# Interface mutations in an antibody Fv against a DUF1330 protein

A glutamate in an early helix of the target, a DUF1330 domain-containing protein from Mycobacteriaceae, sits against the light-chain CDR3 of the starting antibody. Beside it lies a largely hydrophobic surface, met by aromatic residues from both chains. Nothing here has been assayed: all structures and effects on binding are model predictions.

Target sequence: MHIVPTPQAAEAMVTAMPPGPFVMLNLYRIREVADYSANPELAPPAPVSGRELFERYAAGMESALAKVGAERVFVADAGGCFIGPPEERWDVIQFVRYPSLEAFIALMSSEQVQADLPHRFAMLEDSRVIPMAERPLA

Starting Fv: VH: QVQLQESGAEVMKPGASVKISCKATGYTYANLYIEWVKQRPGHGLEWIGEIEVDDGSTYYNEKFKGKATFTADTSSNTAYMQLSSLTSEDSAVYYCARWEFFGLYWGQGTTLTVSS VL: DIELTQSPATLSVTPGDSVSLSCRASQSVGRVLHWYQQKSHESPRLLIKYASILLSGIPSRFSGSGSGTDFTLSINSVETEDFGMYFCQQNIKNLATFGGGTKLEIK

Here is the predicted structure of the unmutated complex.
């Protein structure tokens, strides 16, 4: 289960990525039902699906992305691997373009994202966030 | 909001060992990365190392290998640092801090006094 | 190890003055440089991370700048609550190091 970055991965990102714009790959495995057992004071009055919660917070993130000059450039529903472990699935795949590492770090440190963290743990079973250095196409 | 509570001040004799605790409360259900820092009276700050509480993975500053040992109890979200073979050089305030995306959020500190 | 050298060691000012504190790294840390305030008998408090990102709840009179080896913490119009120690920190290469600190004191 991977929901937040490690210190080692954060260092690797900032030392490996070139300056300037980059795209962040996001892979999400979404819980059937949001799990607020770790934060019961934040739980809604009735159970909500993880997908419903995810779509709600994804919609709210648009303004936060815009504030740092970032944008979603690709979003897709996905499923199990065609090639890979048979139990591996990713429910949503998303690419977000950031103008710089500073913009990404500012977003992740913002009050809105920090307030969203408990809900991120409630709706996600697993995730990947992978910085990508764009290669020229031939 | 995550808060860190360290164990109370300790007075120890040279050659003894001490174990300092750092309990996280208000923690959201996520990997908890605890870093340990030494501050000698009137001096700056020295990074001792870190532990990932959920899986027990550790990284030590080479200067503190053999001096400091990190352990954790996942069920209570508590990290521990043991300091061994105490000398007067080990008298300091020891902080635990939660790593949150490059930044450190500090506990209140534990004062250790080593005297004969 | 990456050494961080802070200057000046002590900075004596009157409330209302604007000041700059310097942190120099022995080798490039990119922007992986953070600033902490420590008041007497308190734990450090994070002010700025990644050279220039001001944390929520920190007064806007604080700002940070720099990249590579040279970094600056600026305080516009120092207030009495700002007196204390200021430390820079880097944490690349899985080895965090701190500067020796700058004491900001009343003149």
């Amino acid at each position: 289960m991977h929901i937040v970055p490690t210190p080692q991965a954060a260092e690797a990102m900032v030392t490996a990525m070139p300056p300037g714009p980059f795209v962040m790959l996001n892979l999400y495995r979404i819980r059937e039902v949001a799990d607020y057992s770790a934060n019961p004071e934040l739980a809604p009055p009735a159970p909500v699906s993880g997908r419903e919660l995810f779509e709600r917070y994804a919609a709210g993130m648009e303004s936060a992305l815009a504030k740092v000059g970032a944008e979603r450039v690709f979003v897709a529903d996905a499923g199990g691997c065609f090639i890979g472990p048979p139990e591996e699935r990713w429910d949503v795949i998303q690419f977000v373009r950031y103008p710089s590492l500073e913009a990404f770090i500012a977003l992740m440190s913002s009050e809105q994202v920090q307030a969203d963290l408990p809900h991120r743990f409630a709706m996600l079973e697993d995730s990947r966030v992978i910085p990508m250095a764009e290669r020229p196409l031939a | 909001q995550v808060q860190l509570q360290e164990s109370g001040a300790e007075v120890m004799k040279p050659g003894a060992s001490v174990k300092i605790s750092c309990k996280a409360t208000g923690y959201t259900y996520a990997n908890l990365y605890i870093e340990w820092v030494k501050q000698r009276p009137g001096h700056g700050l020295e990074w001792i190392g870190e532990i990932e509480v959920d899986d027990g993975s550790t990284y030590y500053n080479e200067k503190f290998k053999g001096k400091a040992t990190f352990t954790a109890d996942t069920s209570s979200n508590t990290a521990y640092m043991q300091l061994s073979s105490l000398t007067s050089e080990d008298s300091a305030v020891y902080y635990c801090a939660r790593w949150e995306f490059f930044g450190l959020y500090w506990g209140q500190g534990t004062t250790l006094t080593v005297s004969s | 190890d990456i050494e961080l050298t802070q200057s000046p060691a002590t900075l004596s000012v009157t409330p209302g003055d604007s000041v700059s504190l310097s942190c120099r790294a022995s080798q490039s840390v990119g922007r992986v440089l953070h600033w902490y305030q420590q008041k007497s008998h308190e734990s450090p408090r994070l002010l700025i991370k990644y050279a220039s990102i001001l944390l929520s709840g920190i007064p806007s009179r604080f700002s940070g700048s720099g990249s590579g080896t040279d970094f600056t913490l600026s305080i516009n119009s120092v207030e009495t609550e700002d007196f204390g120690m200021y430390f820079c920190q880097q944490n690349i290469k899985n080895l965090a190091t701190f500067g020796g600190g700058t004491k900001l004191e009343i003149k």

Antibody residues are labelled heavy or light and numbered sequentially along each chain. Each candidate is built on the baseline, the best design so far, and its mutations are kept only if it improves on that design.

## 1. Heavy F101→W + light I92→V + light K93→D

Heavy F101, in CDR3, packs against target P5, A10, F104, I105 and M108. Light I92 rests on target E11, with which light K93 forms a backbone hydrogen bond.

These mutations produce weaker predicted binding. The tryptophan exchanges target A10, F104 and I105 for V4 and L117, suggesting that the larger ring fits the original site poorly. Both light-chain replacements only graze target E11, which the aspartate may repel.

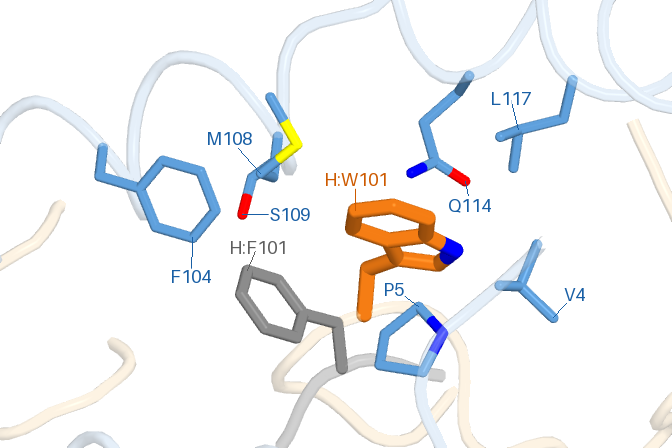
Heavy F101→W near target P5, F104, M108 and L117, with the old side chain gray, the new one orange and target residues blue. The close-ups each come from a single predicted structure, whose polar contacts are dashed; a bond that most other predictions lack is treated as absent in the text.

## 2. Light Y50→F + light I92→V

Light Y50, in CDR2, lies across target V14, L101, E102 and I105, while light I92 touches target E11.

Predicted binding is on par with the baseline, so the starting design stays. Phenylalanine keeps every tyrosine contact, and valine loses its hold on target E11. Both the hydroxyl and the isoleucine contact seem dispensable.

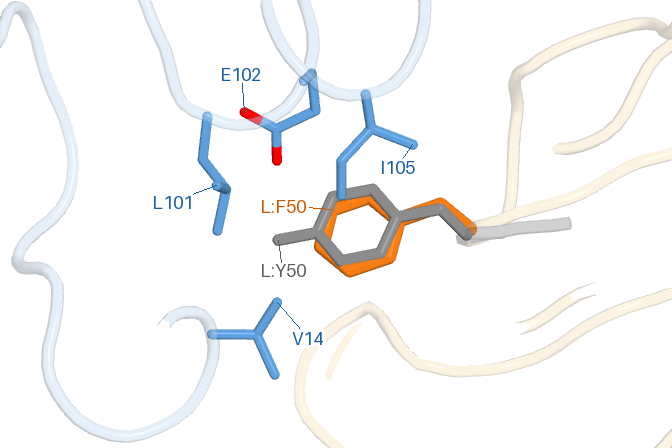
Light Y50→F with target V14, L101, E102 and I105.

## 3. Light S56→K + light K93→Y + light N94→K

Light S56 brushes target E111. Light K93 and N94 both make backbone hydrogen bonds with target E11.

This set underperforms the baseline in the model. Light K56 finds no stable partner, light Y93 only skims target E11, and light K94 just reaches target Q8. Side chains can influence loop shape, which may explain the loss of both backbone bonds.

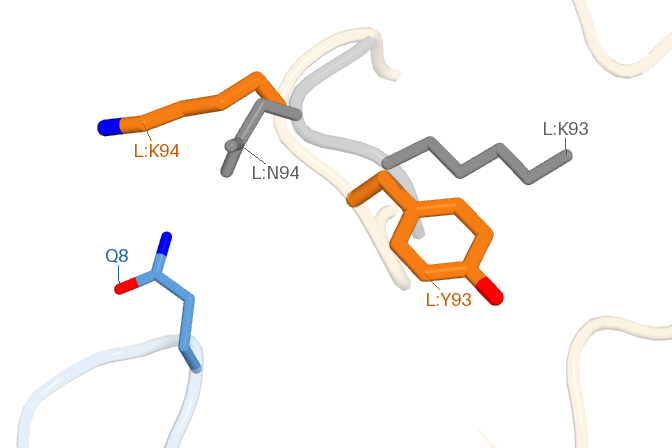
Light N94→K + light K93→Y near target Q8, with the old binder superposed on the new pose.

## 4. Heavy Y33→W + heavy E50→G + heavy F102→Q

Heavy Y33 covers target T6 and P7, heavy E50 hydrogen-bonds to target Q8, and heavy F102 packs against target A10, V14 and I105.

The modelled complex appears less stable than the baseline. Tryptophan preserves the tyrosine's contacts, but glycine gives up the bond to target Q8. Glutamine leaves the hydrophobic patch to bond with target Q114, probably a poor exchange for a buried ring.

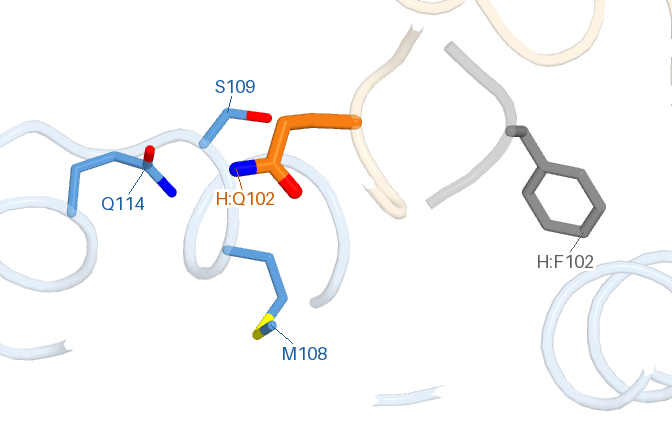
Heavy F102→Q near target M108, S109 and Q114, with the old binder superposed on the new pose.

## 5. Heavy W99→M + light Y50→I + light I92→K

Heavy W99 spans target P5, T6, P7 and A10. Light Y50 covers the patch around target V14 and I105, and light I92 meets target E11.

The predicted verdict is an impaired binder. Methionine retains only target P7, and isoleucine only target V14 and I105. Lysine lies against target E11 without forming a salt bridge. Removing two broad rings plausibly leaves too little surface covered.

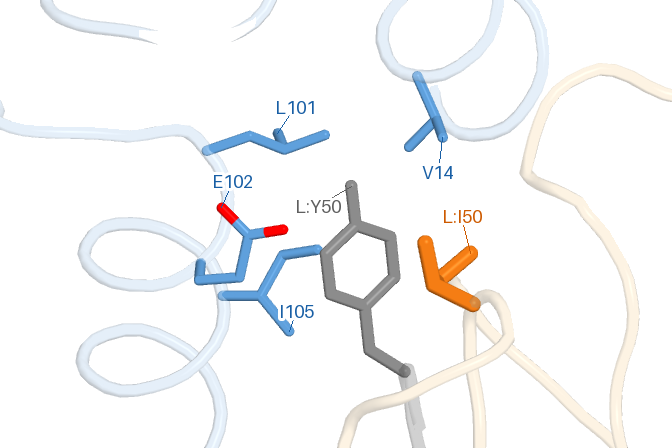
Light Y50→I with target V14, L101, E102 and I105.

## 6. Heavy T28→S + light K49→G + light Y50→P

Heavy T28 sits at the fringe of target N39, P118 and F121. Light K49, a framework residue, hydrogen-bonds to target S109, while its neighbour light Y50 reaches from target V14 to I105.

Computed binding is down. Serine gains target A38 and a backbone bond to N39, but glycine loses target S109 and proline keeps only I105. The light-chain losses likely outweigh the heavy-chain gain.

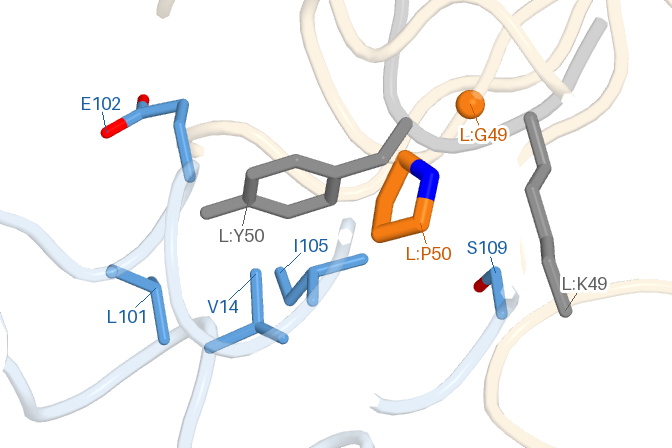
Light Y50→P + light K49→G with target V14, L101, E102, I105 and S109.

## 7. Light R31→Y + light K93→R

Light R31 forms a salt bridge with target E102, and light K93 has its backbone bond to target E11.

The pair yields weaker predicted binding. Arginine preserves the backbone bond, while tyrosine merely grazes target P19. The salt bridge goes, as does some nearby packing by light K49, Y50 and I53, but which loss matters is unresolved.

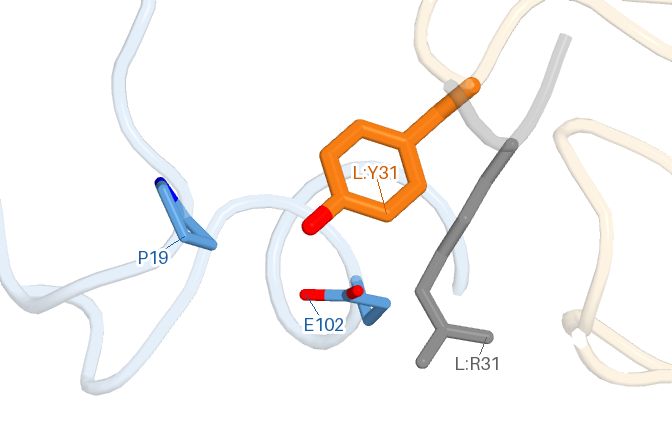
Light R31→Y with target P19 and E102.

## 8. Heavy Y33→F + heavy F101→S

Heavy Y33 lies on target T6 and P7. Heavy F101 occupies the hydrophobic site lined by target F104, I105 and M108.

Binding of this candidate is predicted to be weaker than that of the baseline. Phenylalanine keeps the tyrosine's contacts. Serine bonds to target Q114 instead of packing, and light K93 loses its bond to target E11. A polar group may be ill suited to this site.

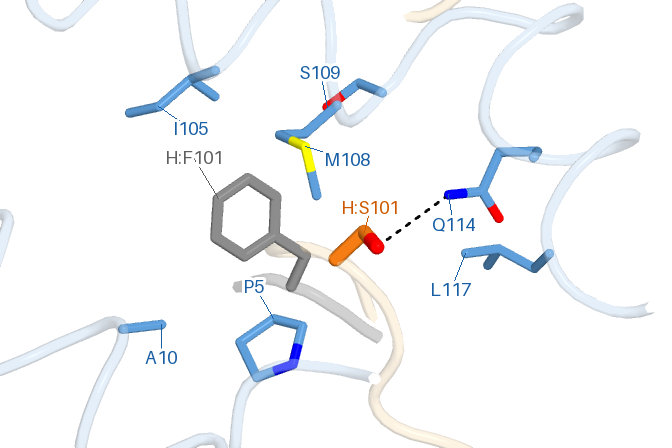
Heavy F101→S near target I105, M108 and Q114.

## 9. Heavy T28→K + light R31→E + light S56→T

Heavy T28 makes only glancing contact with target N39, P118 and F121. Light R31 pairs with target E102, and light S56 skims target E111.

This set outperforms the baseline in the model and replaces it. Lysine packs against target A38 and F121 and makes a backbone bond to N39, while heavy Y27 and Y29 gain target E41 and P118, respectively. Light T56 remains marginal. Light E31 puts a like charge beside target E102, so the salt bridge is evidently not essential. Fuller engagement of heavy CDR1 is the likeliest benefit, though no mutation is isolated.

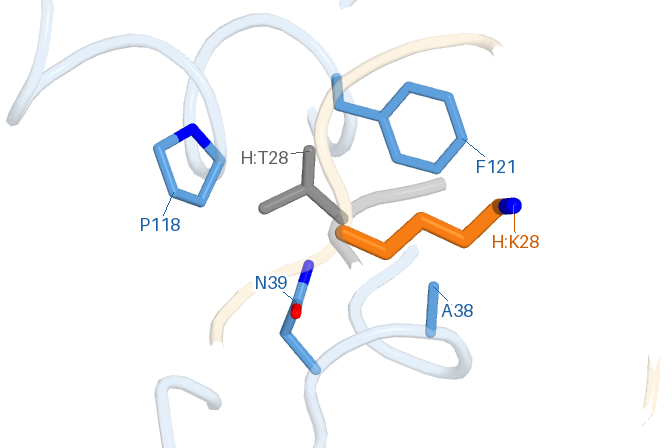
Heavy T28→K with target A38, N39, P118 and F121.

## 10. Heavy A30→M + heavy F102→W + light Y50→H

In the new baseline, heavy A30 touches target V4. Heavy F102 packs against target A10, E11, V14 and I105, and light Y50 against target V14, E102 and I105.

The predicted complex appears far less stable. Methionine shifts to target M1 and F121. Tryptophan stays on its patch and bonds to the backbone of target A10, while histidine loses target E102. Light N94 also loses its bond to target E11. These modest changes do not explain so large a drop.

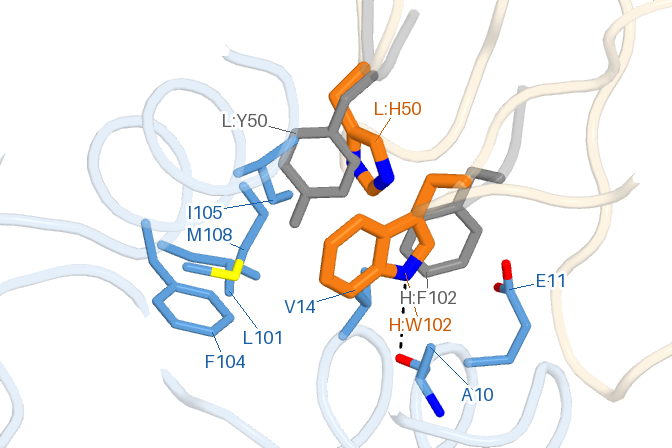
Heavy F102→W + light Y50→H near target A10, V14, F104 and I105.

## 11. Heavy F101→W + light I53→V + light I92→V

Heavy F101 now contacts target P5 and M108. Light I53 rests on target E102, I105 and A106, and light I92 on target E11.

The model classes this as an impaired binder. Tryptophan adds target F104, but light V53 loses target I105, and both light V92 and heavy F102 recede from target E11. The extra bulk may disturb neighbouring packing, although the shorter valines could contribute.

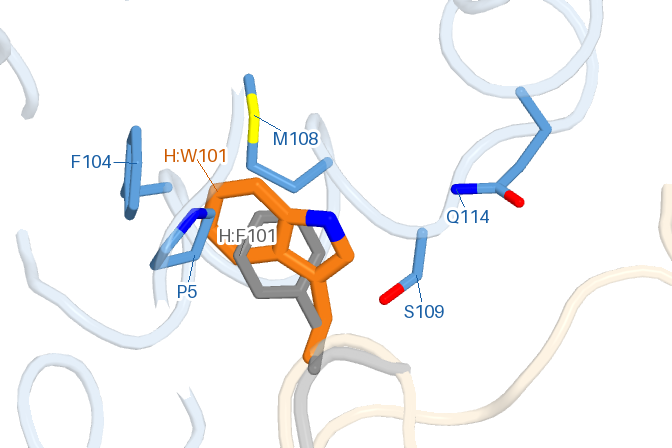
Heavy F101→W with target P5, F104 and M108.

## 12. Heavy Y29→W + heavy Y33→P + heavy F102→M

Heavy Y29 packs against target L117 and P118, heavy Y33 against target T6 and P7, and heavy F102 against the patch around target V14.

Predicted binding is sharply down. Tryptophan adds target V4, but neither proline nor methionine holds a lasting contact. Hydrogen bonds to target Q8 and Q114 from heavy E50 and E100 also vanish. Losing two aromatic supports is the probable cause.

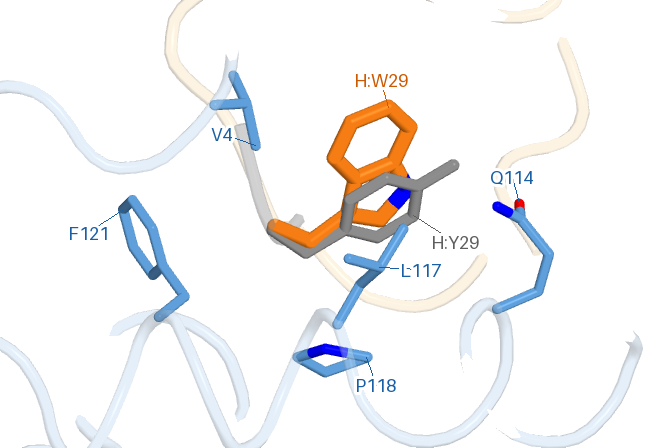
Heavy Y29→W near target V4, L117, P118 and F121.

## 13. Heavy E100→Q + heavy F101→W

Heavy E100 hydrogen-bonds to target Q114, and heavy F101 lies against target P5 and M108.

The result is much weaker predicted binding. Glutamine keeps the bond, and tryptophan extends to target V4 and L117. Heavy F102 shifts toward target F104 and M108, and light K49 and Y50 lose some packing. The indole may displace its neighbours, but the lost charge could also matter.

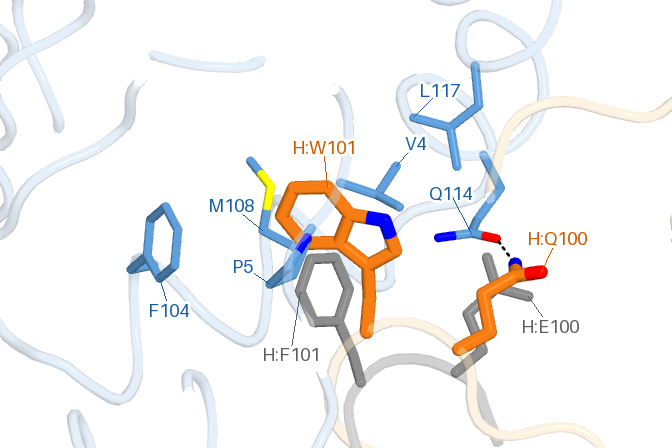
Heavy F101→W + heavy E100→Q near target V4, P5, M108, Q114 and L117.

## 14. Heavy K28→T + heavy F101→W + light K93→D

Heavy K28 contacts target A38, N39 and F121, and heavy F101 contacts target P5 and M108. Light K93 lies in the loop facing target E11.

Modelled binding is far weaker than that of the baseline. Threonine loses target F121 but keeps A38 and the N39 bond, which therefore does not require lysine. Tryptophan again reaches target V4 and L117. Aspartate disengages and light N94 loses its bond to target E11, consistent with charge repulsion adding to a poor fit.

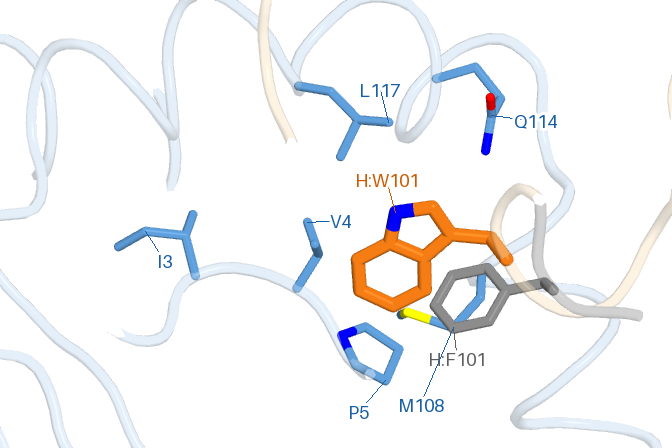
Heavy F101→W near target V4, P5, M108 and L117.

## 15. Heavy A30→P + light T56→S

Heavy A30 touches target V4, and light T56 only brushes target E111.

This pair is predicted to outperform the baseline, and both mutations are kept. Proline packs against target I3, V4 and F121, and the restored serine hydrogen-bonds to target E111. Heavy Y27 leaves target N39, E41 and L42 to join heavy Y29 on target F121. Proline may stiffen CDR1 in a shape suited to this hydrophobic cluster, though the serine could share the credit.

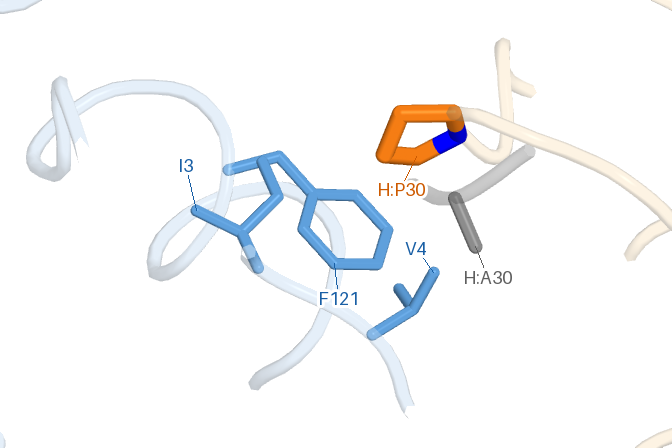
Heavy A30→P with target I3, V4 and F121.

## 16. Heavy K28→S + light K49→T + light S56→Y

Heavy K28 meets target A38 and N39. Light K49 and S56 hydrogen-bond to target S109 and E111, respectively.

In the model, the complex appears less stable than the baseline. Serine reproduces the lysine's contacts, and tyrosine both bonds to and packs against target E111. Threonine seems too short to reach target S109. That loss may explain the decline, together with lost contacts from heavy P30, E100 and F101.

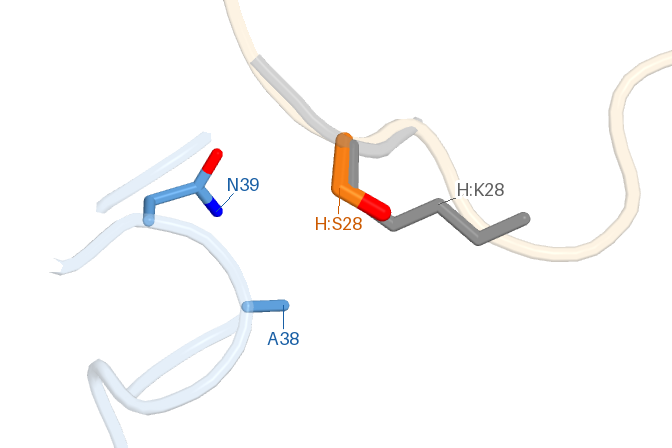
Heavy K28→S with target A38 and N39.

## 17. Heavy F101→A + light I53→L + light I92→V

Heavy F101 here packs against target A10, M13, F104, I105 and M108. Light I53 covers target I105 and A106, and light I92 grazes target E11.

The prediction is an equivalent binder, so the baseline stands. Leucine and valine match the contacts they replace, while alanine hardly reaches target I105 and M108. Added packing by light V32, Y50 and S56 may compensate, but the contacts do not fully explain why the ring is dispensable.

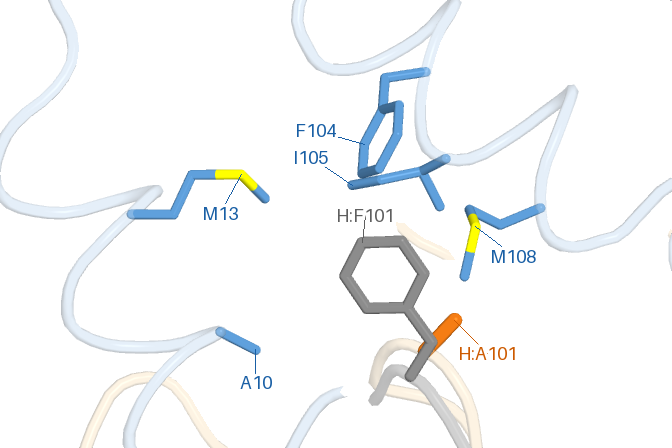
Heavy F101→A with target A10, M13, F104, I105 and M108.

## What the predictions favor

The best design is candidate 15, which differs from the start by heavy T28→K + heavy A30→P + light R31→E. It is predicted to bind far better, with a confidently modelled interface.

Final Fv: VH: QVQLQESGAEVMKPGASVKISCKATGYKYPNLYIEWVKQRPGHGLEWIGEIEVDDGSTYYNEKFKGKATFTADTSSNTAYMQLSSLTSEDSAVYYCARWEFFGLYWGQGTTLTVSS VL: DIELTQSPATLSVTPGDSVSLSCRASQSVGEVLHWYQQKSHESPRLLIKYASILLSGIPSRFSGSGSGTDFTLSINSVETEDFGMYFCQQNIKNLATFGGGTKLEIK

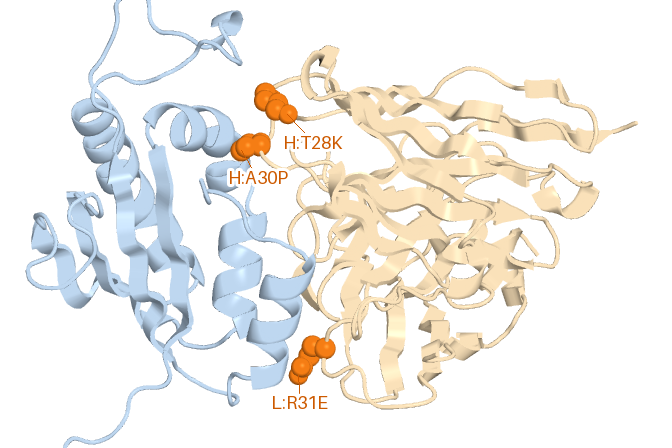
The final complex, with the target pale blue, the binder pale orange and side chains that differ from the start as orange spheres.

Because mutations are tested in groups, individual preferences remain inferences. The predictions favor a heavy CDR1 that gathers Y27, Y29 and P30 around target F121 and the adjoining I3 and V4, with heavy K28 bonding through the backbone to target N39. They also favor aromatic rings at heavy 33 and 99 over target T6 and P7. Target V14 and I105 are best covered by phenylalanine at heavy 102 and tyrosine or phenylalanine at light 50.

Around this core, the favored polar contacts join heavy E100 to target Q114, light K49 to target S109, light S56 to target E111 and light K93 to target E11. The salt bridge to target E102 appears optional, light 92 accepts valine, and heavy 101 accepts alanine in the combination tested.

The changes to avoid are those seen only in candidates with weaker predicted binding: tryptophan or serine at heavy 101, replacement of heavy F102 or light K93, shortening of light K49, and loss of the six-membered ring at light 50.